Minibinder design against a Rhodopirellula reverse transcriptase

The target was an RNA-directed DNA polymerase (reverse transcriptase) from Rhodopirellula, possibly a single domain of it: MDRFSCQRSLTCAGPLSTFRGQFHFKQRASEIFRKSRGVSMKSRLSEFRSYAMGWMGYFALDQVRTTFVTLDKWLRRRVRACYWKQWKKSKTRLKHLISLGVSYRVARGFAMSGKGAWRLSMTSGVQRALSIEYLTAEGLLNLEERWHSFAPLRRTA

The starting design was a 90-residue minibinder: NDEIEDKAKDAKKEMKEILKELIKDGHPAVAKEFKGLYKEFVKSLKKILKEAKESDDDDDDDDFEDRSDDAQDMFKDYLTFMKAYHKQLN

A model of the two together, with the target as the first chain:
């Protein structure tokens, strides 16, 4: 259970600023990974990295680890949905799932689903295929790891 | 009417009730901050609706539904946060 800890000002510097920062991050990431554009995943991941590096520089020093664990989970779902949409056809989706290590029977079930990309991005099959390892290797910034890189600066505060 | 507009009306009503309670409980500065954040959210929704009206391409229906679902989730997060923060203040 997260607690909003605040000693002096409850309005501007603490929990509201945290929520506003997360709100703006999610809006920008949703724009970058908007499914209907003809932009490659490589280009999107590069664009996101540039944005997220700058945003983390403003945001990370005053935040706890669990903030970034939660944002990472949301972000990976967003990115997985984007991959799923780019694959488009059931045959292409089946091929990609098999190449990522999903058994044929399981892959066929997901590939033939009539459900939308956002809903399917939560399934265990899509999450195992588009693993954290795979997404990291493709260039997706890991926010928790980036947050850890600020640890020396937090000690001087 | 669009599903987004109905959700916005429900959220506006609930947001206004919480703002009244914040002011009554002595937190008008907090109420002002939440109202400002609500205005930013409404601006984002208007952008989504505008882009949907300007698109004649049915290929993007899936993208509009996804953005609509994401906006609805953000509304729920906003209201959940408002309620939790108000409770913590009291």
């Amino acid at each position: 259970m997260d607690r909003f800890s605040c000693q002096r000002s409850l309005t501007c510097a603490g929990p509201l600023s945290t929520f506003r920062g997360q709100f703006h991050f999610k809006q920008r990431a949703s724009e970058i990974f908007r499914k209907s554009r003809g932009v490659s995943m490589k280009s999107r991941l590069s664009e996101f990295r540039s944005y997220a590096m700058g945003w983390m520089g403003y945001f990370a020093l005053d935040q706890v680890r669990t903030t970034f664990v939660t944002l990472d989970k949301w972000l990976r779902r967003r990115v997985r949905a984007c991959y799923w949409k780019q694959w488009k056809k059931s045959k292409t989706r089946l091929k990609h799932l098999i190449s990522l290590g999903v058994s044929y029977r399981v892959a066929r079930g997901f590939a033939m689903s009539g459900k939308g990309a956002w809903r399917l991005s939560m399934t265990s099959g899509v999450q195992r295929a588009l693993s954290i390892e795979y997404l990291t290797a493709e260039g997706l910034l890991n926010l928790e790891e980036r947050w850890h890189s600020f640890a020396p600066l937090r000690r001087t505060a | 009417n669009d599903e987004i507009e109905d959700k916005a009306k429900d959220a506006k009503k609930e947001m206004k009730e919480i703002l009244k309670e914040l002011i009554k409980d002595g937190h008008p500065a907090v109420a002002k901050e939440f109202k400002g954040l609500y205005k930013e959210f409404v601006k984002s929704l208007k952008k989504i609706l505008k882009e949907a009206k300007e698109s004649d391409d049915d290929d993007d229906d899936d993208d509009f539904e996804d953005r609509s679902d994401d906006a609805q989730d953000m509304f729920k997060d906003y209201l959940t946060f408002m309620k939790a923060y108000h409770k913590q203040l009291n």

The site had a hydrophobic stretch, formed by the target's P15, L16, F19 and F23, and a basic region that included its K26, R34, K35, R78 and K85. The binder lay across both with its second and third helices.

Nothing was measured in the lab: structures were predicted, and each effect was judged from the computed interface. Every variant was compared with its parent, the best design up to that point. All changes were made in the binder.

The first variant, E33→L, replaced a second-helix glutamate that packed against the target's L16 and formed a salt bridge with R20. Predicted affinity decreased, and no reliable pose emerged. Leucine cannot pair with arginine, so the lost charge may have mattered.

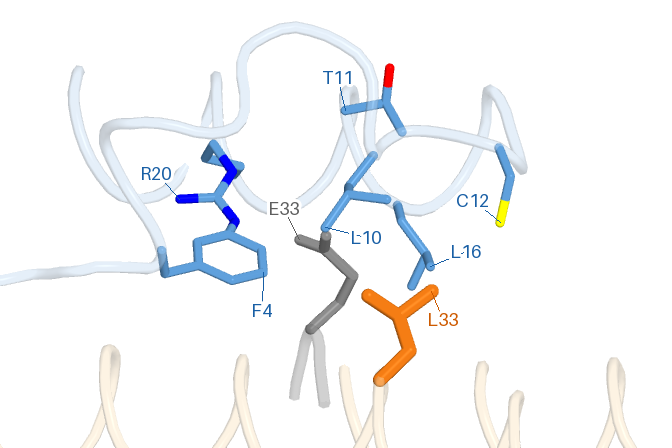
E33→L near the target's L16 and R20, with the old side chain gray, the new one orange and target residues blue. Throughout, dashed lines are the polar contacts of just the one model drawn; a bond that most other predictions lack is treated as absent in the text.

S44→A altered a serine on the same helix that only grazed the target's Q27. Predicted affinity stayed about level, and the parent was kept. The pose shifted and alanine brushed the target's F23 and Q27, suggesting that the hydroxyl had contributed little.

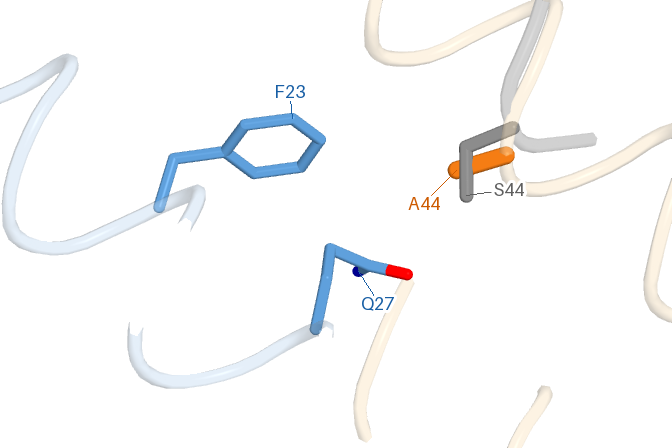
S44→A with the target's F23 and Q27.

On the third helix, F81→V exchanged a ring that rested on the target's P15, L16 and F19. The change was computed to be unfavorable, leaving no dependable pose. Valine was probably too short to cover this hydrophobic patch.

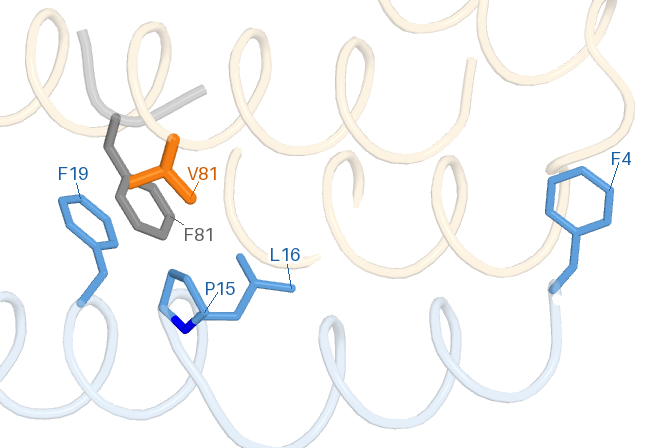
F81→V with the target's P15, L16 and F19.

F81→W put a larger ring in place of the same phenylalanine. It was predicted to weaken binding, and the binder again could not be placed with confidence. Taken with valine, this suggested a space suited to phenylalanine's size and shape.

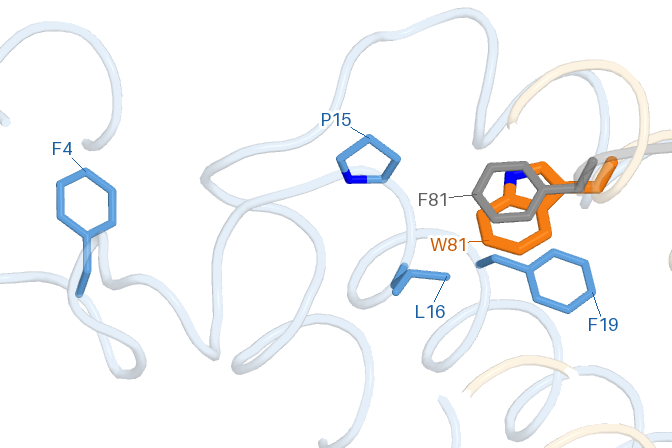
F81→W with the target's P15, L16 and F19.

Near the C-terminus, L89→Q replaced a leucine with no consistent target contact. The change was expected to reduce affinity, and the pose became uncertain. The contacts offered no explanation.

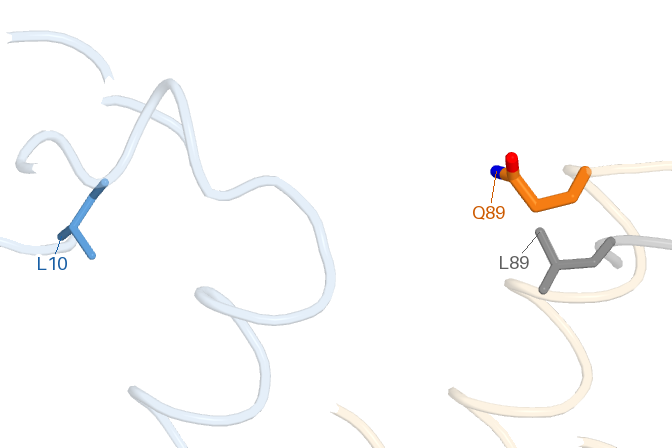
L89→Q with the target's L10.

F34→M swapped a second-helix ring that packed against the target's L16. Predicted affinity increased, and this variant became the parent. Methionine made only light contact with L16, and the pose shifted. A flexible side chain may have let the helices settle differently, though its own contact did not explain the gain.

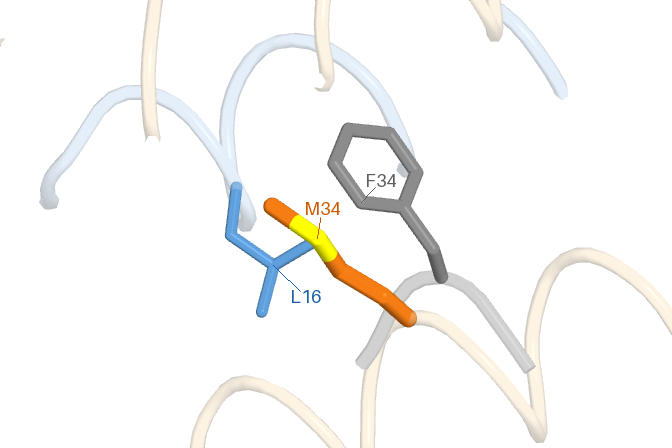
F34→M with the target's L16.

H27→Y changed a loop residue that had no lasting contact with the target. The effect was computed to be neutral, and histidine stayed. Tyrosine lay against the target's Q7 and R8, but this peripheral packing apparently added little.

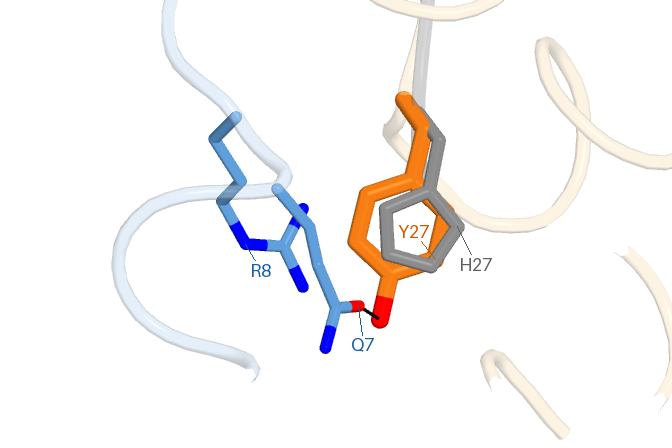
H27→Y with the target's Q7 and R8, the old binder overlaid on the new pose.

Y85→K replaced a third-helix tyrosine that sat on the target's P15. Predicted affinity decreased sharply, and no trustworthy pose remained. Aromatic rings stack well on proline, and lysine probably gave up that packing while bringing charge to a hydrophobic patch.

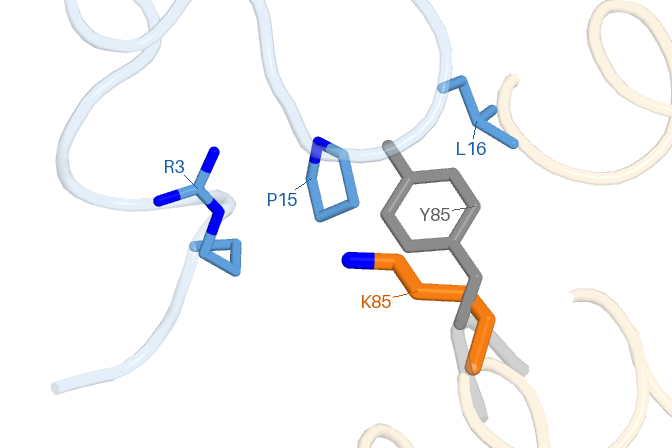
Y85→K with the target's R3, P15 and L16.

D70→A removed a third-helix carboxylate that, in this parent, formed a salt bridge with the target's R78 and both packed against and hydrogen-bonded to W74. Predicted affinity was essentially unchanged, so the variant was set aside. Alanine hardly reached R78, but new salt bridges from the binder's D63 and D69 to the target's R34 and R119 may have compensated.

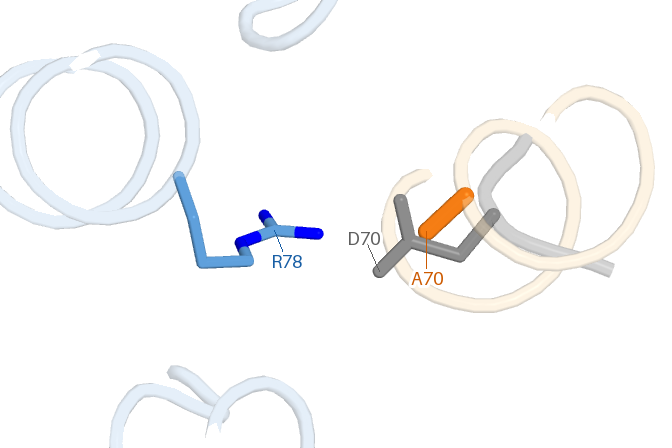
D70→A with the target's R78, the old binder overlaid on the new pose.

D62→E lengthened an aspartate that paired with the target's K35, packed on G116 and W118, and hydrogen-bonded to the backbone of A117 and W118. The change was computed to make little difference and was not kept. Glutamate merely skimmed the target's K85 and G116, so the aspartate's contacts seemed dispensable.

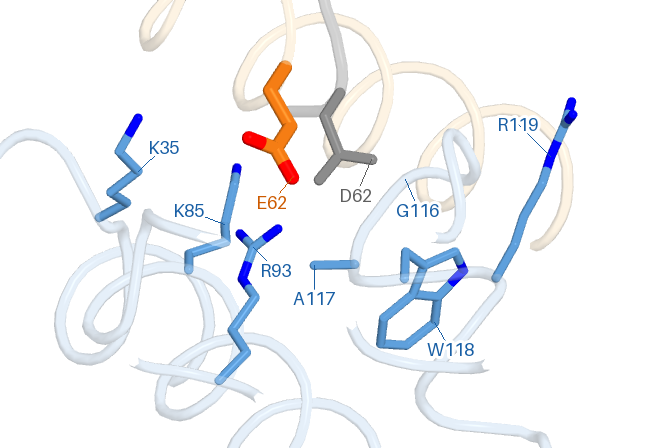
D62→E with the target's K35, K85, G116, A117 and W118.

L37→R replaced a second-helix leucine nestled against the target's F19, R20 and F23. It was predicted to weaken binding greatly. Arginine packed on the target's L16 and came close to R20, the pose shifted, and the binder's E40 lost its bonds to the target's R20 and H24. Charge repulsion and lost hydrophobic packing were the likely causes.

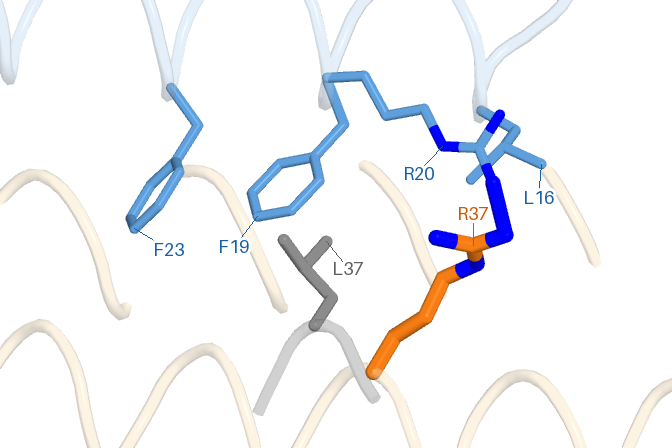
L37→R with the target's L16, F19, R20 and F23.

D70→E extended the aspartate that contacted the target's W74 and R78. The change was expected to enhance affinity and was carried forward. Glutamate kept the R78 salt bridge, hydrogen-bonded to the target's S30 and packed on W118, although the binder's E40 and D66 lost their salt bridges. Since alanine had been tolerated, the benefit probably came from longer reach rather than charge alone.

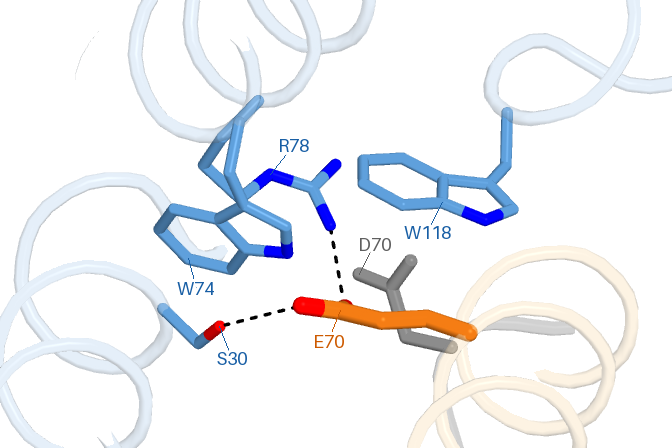
D70→E with the target's S30, W74, R78 and W118, the old binder overlaid on the new pose.

Next door, D69→K reversed the charge of a residue that leaned on the target's W118. This was computed to be unfavorable. Lysine scarcely met W118, the binder's E70 lost its packing there, and the binder's D73 lost a salt bridge to the target's R77. A positive charge probably suited this arginine-rich area poorly.

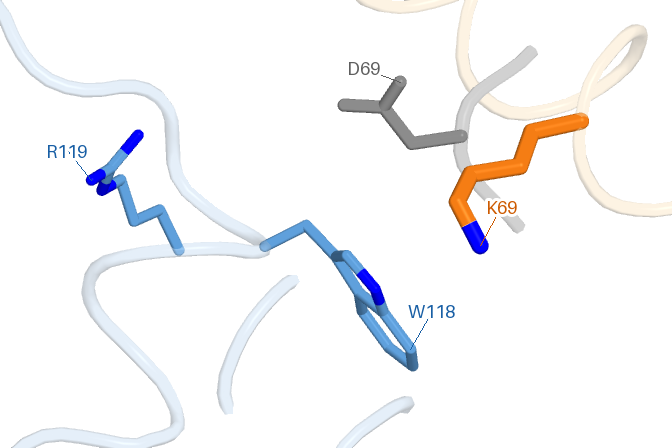
D69→K with the target's W118 and R119.

F41→M replaced a second-helix ring that packed against the target's F23. It was predicted to strengthen binding, giving a new parent. Methionine held that contact, and the binder's S44 and L45 now packed on F23 too, while L37 no longer did. The binder's E40 regained its salt bridge, and E33 and K47 lost theirs. The slimmer side chain may have let the helix close around F23.

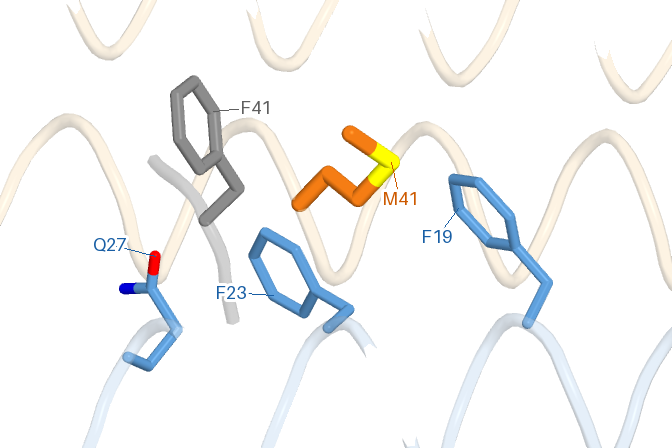
F41→M with the target's F19, F23 and Q27.

D59→E lengthened a loop aspartate that formed a salt bridge with the target's K88. Predicted affinity held roughly steady, and aspartate was retained. Glutamate made only glancing contact with K88, suggesting that this outlying bridge counted for little.

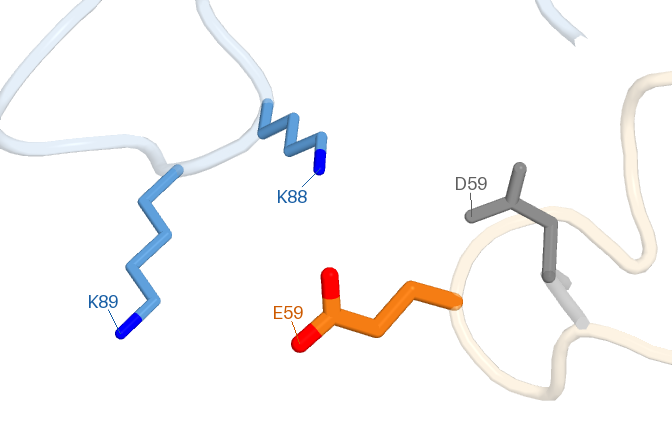
D59→E with the target's K88 and K89, the old binder overlaid on the new pose.

The best design combined F34→M, D70→E and F41→M. Its interface was confidently modelled, and its predicted affinity was far above that of the starting design: NDEIEDKAKDAKKEMKEILKELIKDGHPAVAKEMKGLYKEMVKSLKKILKEAKESDDDDDDDDFEDRSDEAQDMFKDYLTFMKAYHKQLN

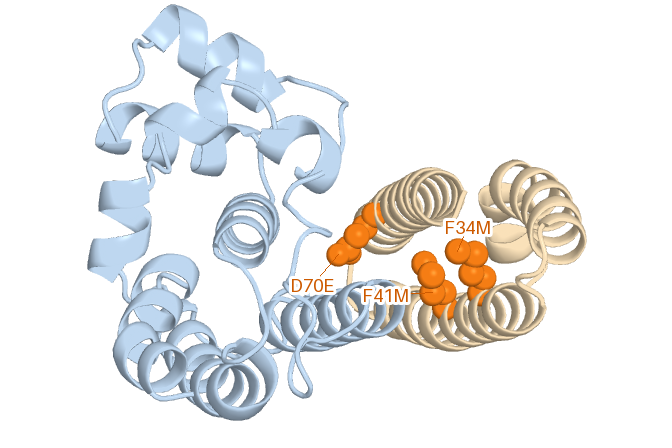
The whole final complex, with the target pale blue, the binder pale orange and the side chains that differ from the start as orange spheres.

Overall, the predictions favored close hydrophobic packing over the target's P15, L16, F19 and F23. On the binder, that meant leucine at 37, phenylalanine at 81 and tyrosine at 85, with methionine preferred over phenylalanine at 34 and 41. Positive charge at 37 or 85 was the costliest thing to introduce, and neither valine nor tryptophan could stand in at 81. The binder's E33 and L89 were also worth keeping, although E33 ended without its salt bridge and L89 had no clear contact.

Against the target's basic region, the predictions favored an acidic third helix: glutamate at 70 to reach the target's S30, R78 and W118, and aspartate rather than lysine at 69, beside the target's R119. Binder positions 27, 44, 59 and 62 tolerated the changes tried but gained nothing from them.